The target was a macro domain-containing protein from Porphyromonas.

Target sequence: MTARQLPNGWQQLSDRSDSQYTPECISVLQENEIFIFGSNLLGRHMGGAARTAHRVFNAEMGVFEGLTGQAYALPTLDKDMHPVTPEALRASFHRLLLFVLDHSKLTFYLTEVGCGIAGWPIEDVRDLLWKAVRELSEEAYELRAMPTNLLIPKRFSKS

Starting nanobody, numbered sequentially along the chain: QVQLVESGGGLVQAGGSLRLSCVVSGSISRIYRMGWYRQAPGKQRELVAAINYNDIIEYVDSVKGRFTISKDNAKKTVYLQMNSLKPEDTADYFCNLFLDRKTGDTVWGQGTQVTVSS

The predicted pose of the binder on its target:
Amino acid sequence: MTARQLPNGWQQLSDRSDSQYTPECISVLQENEIFIFGSNLLGRHMGGAARTAHRVFNAEMGVFEGLTGQAYALPTLDKDMHPVTPEALRASFHRLLLFVLDHSKLTFYLTEVGCGIAGWPIEDVRDLLWKAVRELSEEAYELRAMPTNLLIPKRFSKS
Amino acid sequence: QVQLVESGGGLVQAGGSLRLSCVVSGSISRIYRMGWYRQAPGKQRELVAAINYNDIIEYVDSVKGRFTISKDNAKKTVYLQMNSLKPEDTADYFCNLFLDRKTGDTVWGQGTQVTVSS
Repeated sequence: MTARQLPNGWQQLSDRSDSQYTPECISVLQENEIFIFGSNLLGRHMGGAARTAHRVFNAEMGVFEGLTGQAYALPTLDKDMHPVTPEALRASFHRLLLFVLDHSKLTFYLTEVGCGIAGWPIEDVRDLLWKAVRELSEEAYELRAMPTNLLIPKRFSKS
Repeated sequence: QVQLVESGGGLVQAGGSLRLSCVVSGSISRIYRMGWYRQAPGKQRELVAAINYNDIIEYVDSVKGRFTISKDNAKKTVYLQMNSLKPEDTADYFCNLFLDRKTGDTVWGQGTQVTVSS
């Protein structure tokens, strides 16, 4: 074996099939599956993916970050519904990745957070996600790996 | 600097319509996102509708199908067409420009009152 050694719990994206990326539409999840959606700092889950998270996956109103029901809130908007700063989004990805790694029996589906009304270009969100990966593991970043239990949008896999 | 002037508010009966306008004055190079917000007495300010530089539009669920946001870049104006108005739409309506993601630079208008009577 001559490949670089990944830390436990990481998988190279090159080993994934197309079915191991987040589907464009998620309406049903199995019991151990978690819907990651973009939230605001008041936890008002009233539209877009946040409304789906609340109504379908039991995300709790008022909780702006973390797991409730079968949904994980990731803040992309502040209390005025303006985009958070790039540094705040990267930090939220860092906390998400740590949570995902610490919950290996759950499977997490990351949506295209921040790319709707928050107005983030796909490339910018993708780059912040990969910066957070690098902060956790230089090897995972170099090998283009994600936690084995985290599915990401296909558009976040290309750099 | 940059100023916003809202107009078009007023008193209207339930089922009626109003069109709000927000005229942007001053020198700006780019607007990242334009939005309409509202605040009823004793309530927190909430987003009603927004349009970003890529023309992605979002509405709060309670107004979908009734309200339409649009912009006219040549006139530096953002509009909110409000149809089928309900008493619960009564609020001060504010225009907002979000200019820069990194700095958080934003501009708020003074607001225009919309009152919907039953």

Every structure and every effect on binding described here was predicted by computation rather than measured.

For the variant with F98T and R101Y, binding was expected to be weaker than that of the starting design. These CDR3 replacements traded an aromatic ring for a small polar group and a positive charge for a phenol. Neither design could be placed reliably on the target, so no contacts explained the difference, and the starting design remained the current lead.

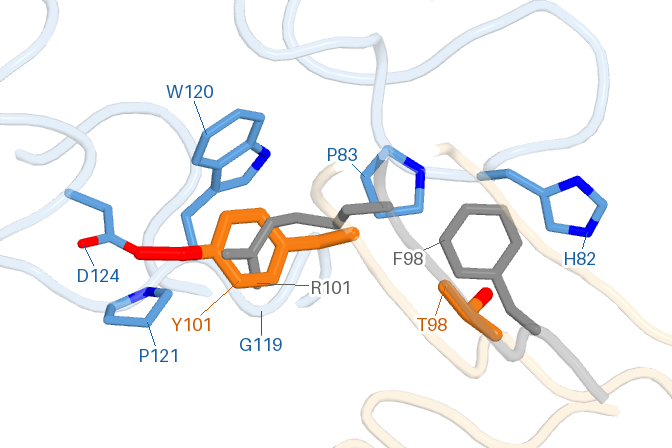
F98T and R101Y near target His82, Pro83, Trp120 and Asp124, with old side chains in gray, new ones in orange and target residues in blue. Throughout, dashed lines are the polar contacts of just the one model drawn; the text counts only contacts that most of the models share.

The next step assessed N52S, N96K and T106R, and the binder was predicted to underperform the current lead. The replacements shortened a polar side chain in CDR2 and added two positive charges to CDR3. The binding geometry was again too uncertain to suggest a cause, and none was kept.

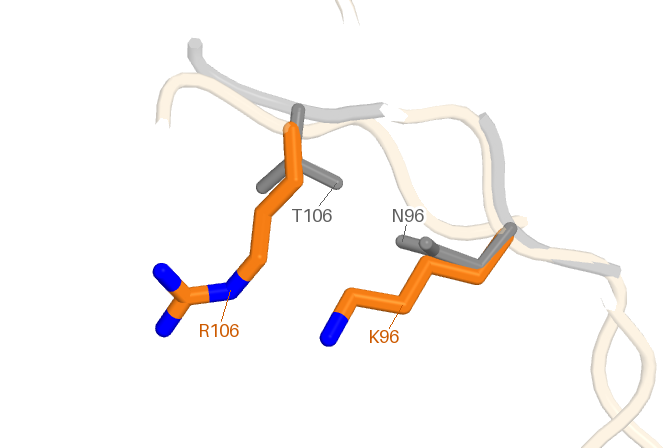
N96K and T106R, with the old binder superimposed on the new pose.

Carrying G104R, the nanobody was predicted to bind more strongly than the current lead. The glycine version had lacked a well-defined binding mode, whereas Arg104 in CDR3 formed a salt bridge with target Asp78 and a hydrogen bond to the backbone of target Pro83. Arginine offers charge and several hydrogen-bond donors at the end of a long chain, which plausibly let it anchor CDR3 to this target loop. The variant became the current lead.

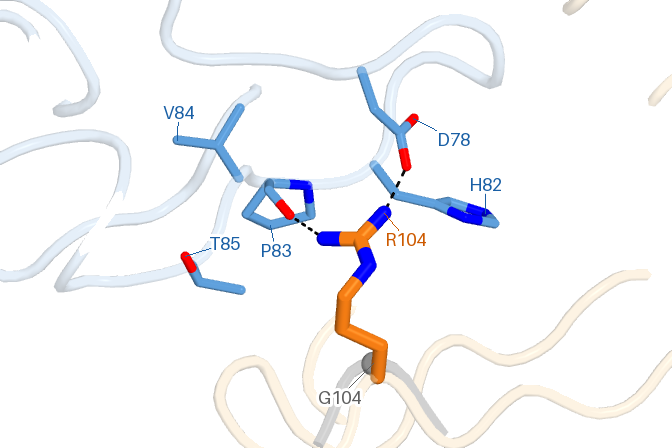
G104R beside target Asp78, His82, Pro83, Val84 and Thr85.

Y53L gave what was computed to be a poorer binder than the current lead. Tyr53 in CDR2 had made a hydrogen bond to the backbone of target Gly119; with leucine, the model no longer settled on an arrangement of the two proteins. A leucine side chain cannot form hydrogen bonds, so the replacement may have removed a tether that helped position the binder. Tyrosine was retained.

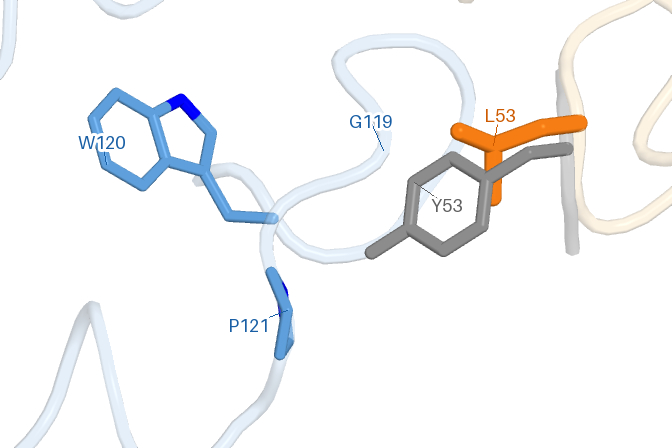
Y53L near target Gly119, Trp120 and Pro121.

For R33L with N54R, the expected binding was far stronger than the current lead's. Arg33 in CDR1 had donated a hydrogen bond to the backbone of target Met81, while Leu33 lay against target His82 and Ile117, spanning two loops. In CDR2, Asn54 had made no consistent contact, but Arg54 reached the backbone of target Cys115 with a hydrogen bond. A nonpolar fit at one position and longer reach at the other could both have helped, though their shares could not be separated. Both replacements were carried forward.

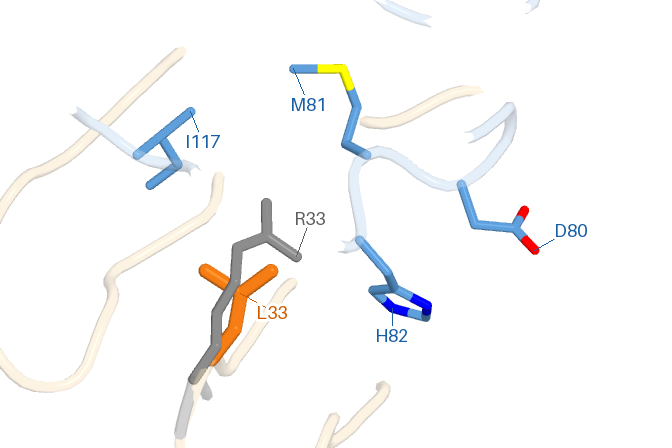
R33L among target Asp80, Met81, His82 and Ile117.

Assessed with L33F, N52S and T106N, the binder fell far short of the current lead in predicted affinity. Its Phe33 kept leucine's partners and added target Met81, and its Asn106 rested on target His82, which threonine had only grazed. However, binder Asn52 had packed against target Ile117 and hydrogen-bonded to the backbone of target Gly116 and Ile117, whereas Ser52 scarcely reached Ile117. Binder Tyr32 also lost its contact with target Pro83 and its hydrogen bonds to the backbone of target Ala118 and Gly119. The added packing apparently could not make up for the broken polar network, and the variant was dropped.

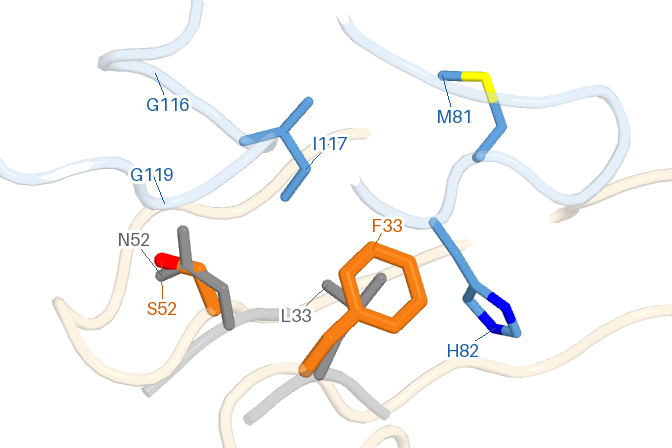
L33F and N52S with target Met81, His82, Gly116, Ile117 and Gly119.

Carrying R30S, the binder was predicted to be little different from the current lead. Neither arginine nor serine at this CDR1 position engaged the target persistently, which probably explained the tolerance for a change in both size and charge. The lead kept Arg30.

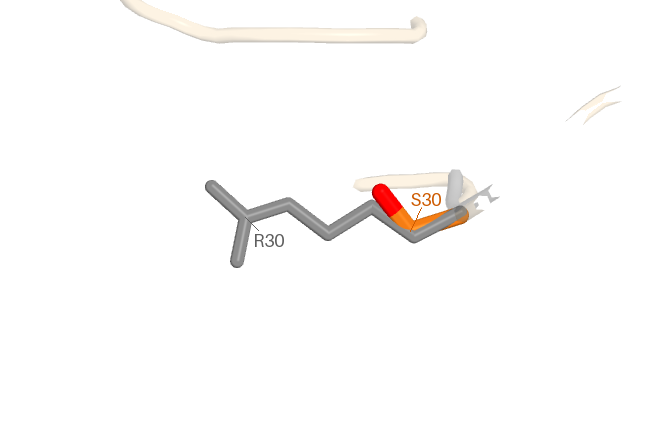
The R30S replacement in the binder.

L33A and R101K together yielded a poorer predicted binder than the current lead. Binder Ala33 lost leucine's contacts with target His82 and Ile117, as might be expected of a lone methyl group. Binder Lys101 still lay against target Pro83 and Trp120 but lacked arginine's salt bridge to target Asp124. The missing packing at position 33 was a plausible cause, although this step did not isolate it. Neither replacement was adopted.

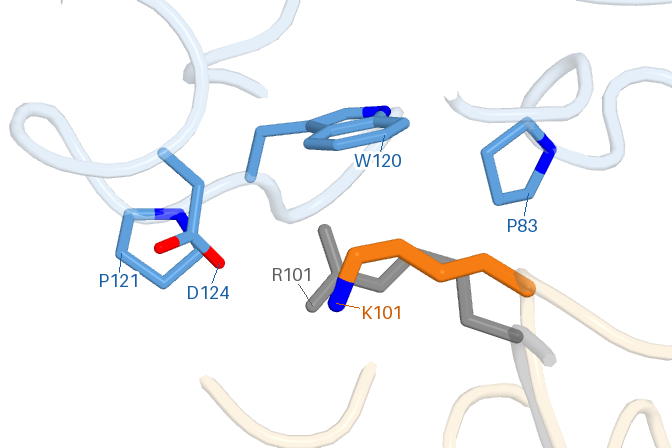
R101K beside target Pro83, Trp120, Pro121 and Asp124.

For the A50P, R54S and I56P variant, binding was expected to be far weaker than the current lead's. In the lead's CDR2, Ala50 had touched target Ile117, Arg54 had bonded to the backbone of target Cys115, and Ile56 had covered target Gly116. The variant had no dependable placement and was discarded. Proline restricts the backbone and lacks an amide hydrogen, so introducing two may have distorted CDR2, compounding the loss of arginine's reach.

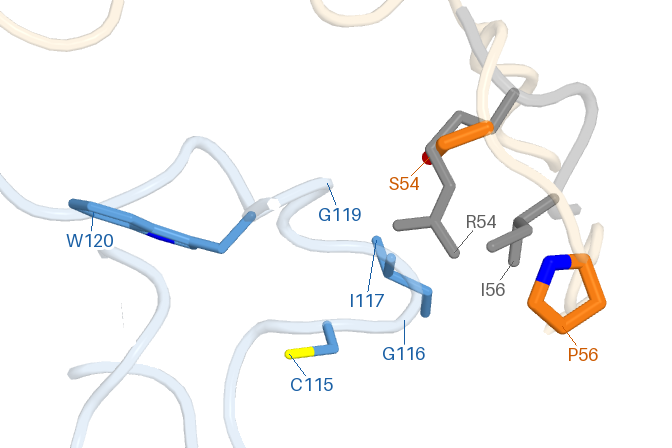
R54S and I56P near target Cys115, Gly116 and Ile117.

When Y32D, F98S and R101G were assessed, the modelled binder greatly underperformed the current lead. Binder Tyr32 had contacted target Pro83, Ala118 and Gly119, hydrogen-bonding to the backbone of the latter two. Binder Phe98 had rested on target His82 and Pro83, and binder Arg101 on target Pro83 and Trp120 while pairing with target Asp124. Without these large side chains the binding mode became uncertain, perhaps because so much of the surface around target Pro83 vanished at once. The lead was unchanged.

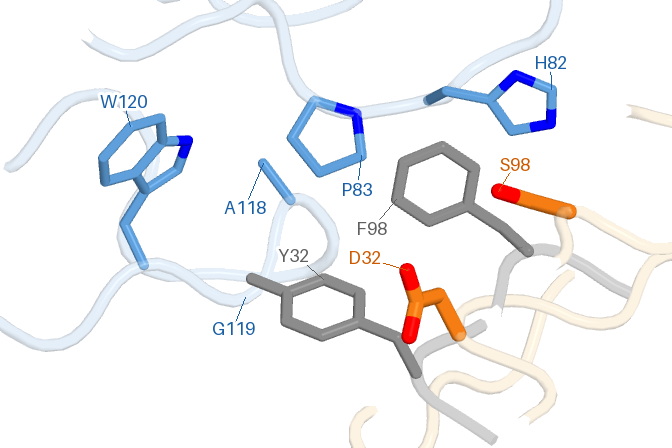
Y32D and F98S with target His82, Pro83, Ala118, Gly119 and Trp120.

Carrying E58Q and F98M, the nanobody was predicted to be a much weaker binder than the current lead. Its Gln58 met target Gly47 and Ile117 as glutamate had, and its Met98 met target His82 and Pro83 as phenylalanine had, so the contacts did not explain the drop. A flexible thioether might have matched those two target rings less well than a flat aromatic face, but this was conjecture. The pair was set aside.

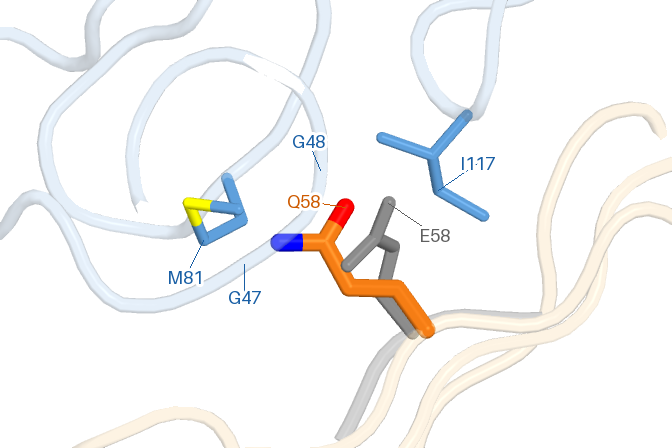
E58Q near target Gly47, Gly48, Met81 and Ile117.

L33I, R54N and I56N made for a poorer binder than the current lead, by prediction. Binder Ile33 touched target Pro83 instead of His82 and Ile117, suggesting that the position of the side chain's branch mattered as well as its nonpolar character. Returning binder position 54 to asparagine removed the hydrogen bond to target Cys115, while binder Asn56 stayed against target Gly116. Any of the three could have contributed, and none was retained.

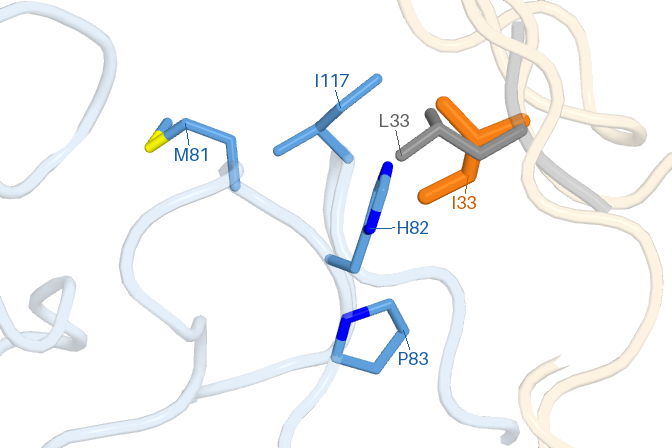
L33I among target Met81, His82, Pro83 and Ile117.

For I56M with R101L, binding was expected to be on par with the current lead's. Binder Met56 preserved the contact with target Gly116. Binder Leu101 kept the packing against target Pro83 and Trp120 but gave up the salt bridge to target Asp124, and binder Arg104 gained a hydrogen bond to the backbone of target Val84. That salt bridge therefore seemed dispensable, or at least readily offset. The existing lead was kept.

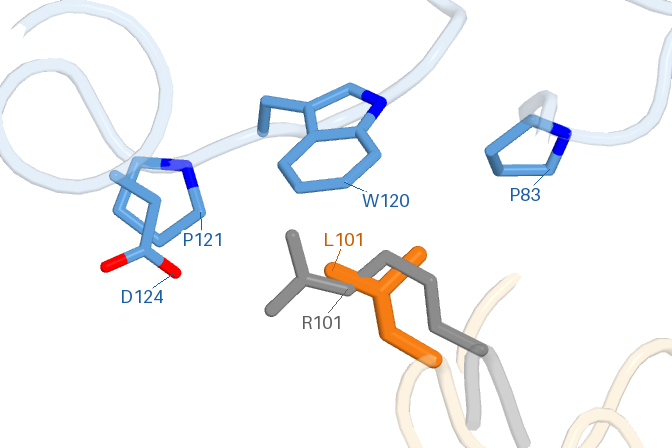
R101L beside target Pro83, Trp120, Pro121 and Asp124.

Y53F was assessed alone, and the binder was predicted to underperform the current lead. Without the hydroxyl, its residue 53 lost the hydrogen bond to the backbone of target Gly119 and only brushed that residue. Binder Leu33 also lost contact with target His82. Together with the leucine result, this implied that hydrophobic bulk was insufficient here and that the hydroxyl helped seat the ring. Tyr53 stayed.

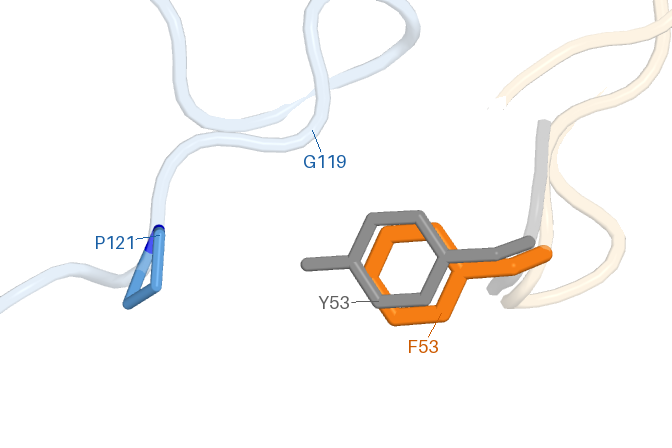
Y53F near target Gly119 and Pro121.

Carrying Y53T and R54Q, the binder was computed to be far weaker than the current lead. Its Thr53 no longer held target Gly119, and its Gln54 made only glancing contact with target Cys115, so both hydrogen bonds to the backbone were gone. The new side chains were polar but presumably too short. A new contact between binder Asp61 and target Met46 evidently did not compensate, and the variant was rejected.

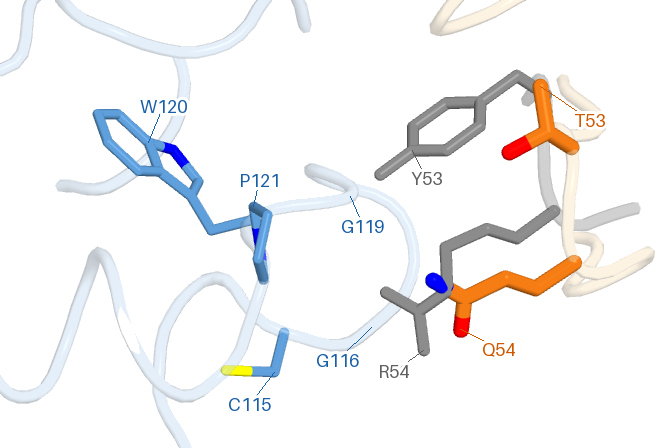
Y53T and R54Q with target Cys115, Gly116, Gly119, Trp120 and Pro121.

I31L, E58L and R101P produced a better predicted binder than the current lead. Binder residue 31 had no lasting target contact in either form. Binder Leu58 lay against target Gly47 and Ile117, as glutamate had, and may have suited that nonpolar patch because no charge had to shed its water. Binder Pro101 lost the salt bridge to target Asp124 and only skimmed target Pro83, Pro86 and Trp120, though it might have stiffened CDR3. Packing also lapsed between binder Tyr32, Tyr37 and Asn52 and target Pro83, Asp80 and Ile117, respectively. The contacts alone thus did not account for the gain, and no single replacement could be credited. All three entered the lead.

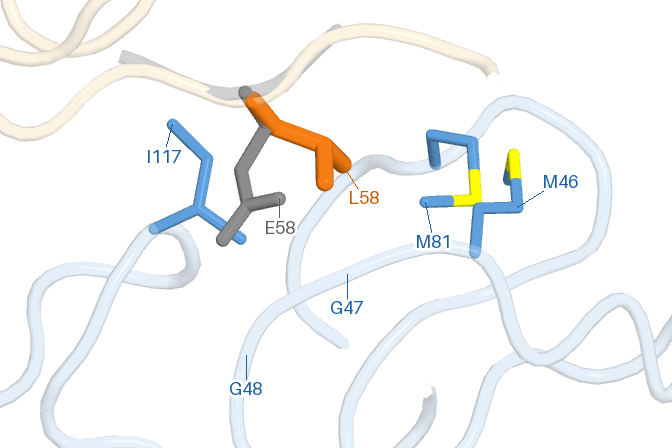
E58L among target Met46, Gly47, Gly48, Met81 and Ile117.

For the L99Q variant, the expected binding roughly matched the current lead's. Although it neighboured the binder's Phe98, position 99 made no sustained contact with the target as either leucine or glutamine, so its polarity seemed to matter little. Leucine was left in place.

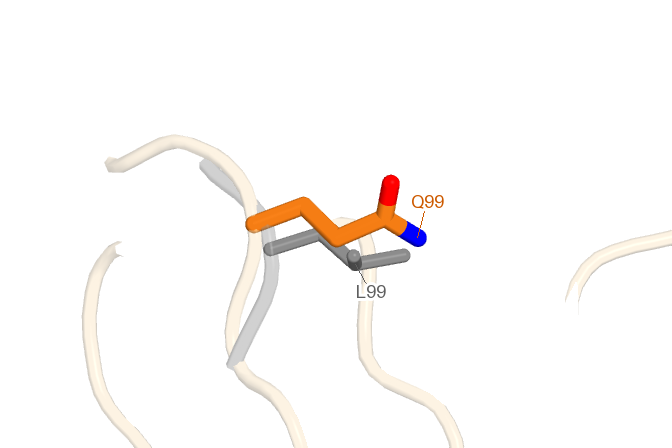
The L99Q replacement in the binder.

Assessed with L33Q, I56L and F98Y, the binder was predicted to perform far below the current lead. Its Gln33 exchanged packing against target His82 and Ile117 for a hydrogen bond to the backbone of target Met81, the contact once made by arginine. Binder Leu56 still met target Gly116. Binder Tyr98 kept phenylalanine's partners and bonded to the backbone of target Pro83, while binder Arg104 lost its bond there, possibly through competition. Binder Tyr37 and Asn52 regained their packing, but binder Ala50 parted from target Ile117. The result was consistent with a preference for leucine at position 33 without proving it, and these replacements were not kept.

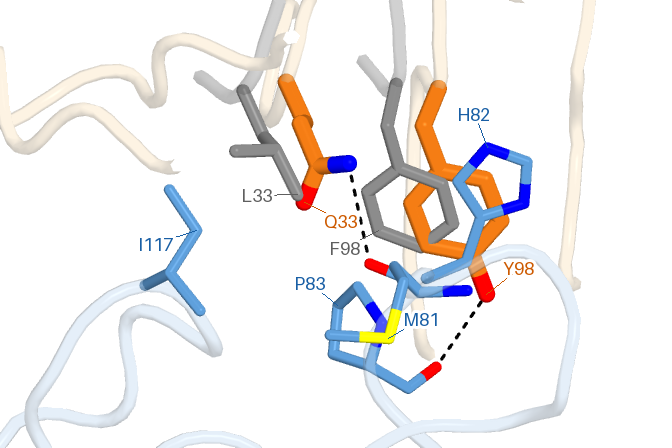
L33Q and F98Y with target Met81, His82, Pro83 and Ile117.

The best design overall carried I31L, R33L, N54R, E58L, R101P and G104R. It had a confidently modelled interface and was predicted to bind far better than the starting nanobody.

Final sequence: QVQLVESGGGLVQAGGSLRLSCVVSGSISRLYLMGWYRQAPGKQRELVAAINYRDIILYVDSVKGRFTISKDNAKKTVYLQMNSLKPEDTADYFCNLFLDPKTRDTVWGQGTQVTVSS

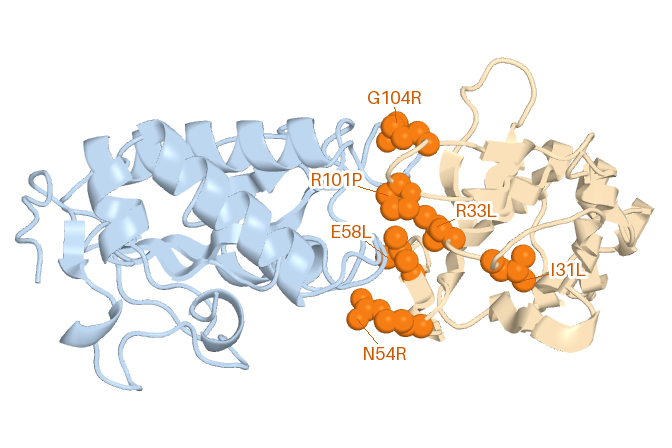
The final complex, with the target in pale blue, the binder in pale orange and side chains that differ from the start as orange spheres.

The predictions favored a binder that hydrogen-bonded to the backbone of the target loop from Cys115 to Gly119, using Tyr32, Asn52, Tyr53 and Arg54. They also favored nonpolar cover beside those bonds: binder Leu33 between target His82 and Ile117, binder Phe98 against target His82 and Pro83, and binder Ala50, Ile56 and Leu58 around target Gly116 and Ile117. Binder Arg104 supplied a positive charge opposite target Asp78. The evidence was most direct for Tyr53 and Arg104, whose positions were tested singly. In the final model, binder Tyr37 and Asn96 also hydrogen-bonded to target His82, and binder Asp61 paired with target Arg51 and Arg55, although no step isolated their value.

The predictions disfavored removing the hydroxyl of binder Tyr53, along with combinations that shortened binder residues 52 or 54, put prolines in CDR2, replaced Phe98, or made residue 33 smaller, bulkier, polar or differently branched. Binder positions 30 and 99 tolerated the replacements tried, and position 101 did not need a charge.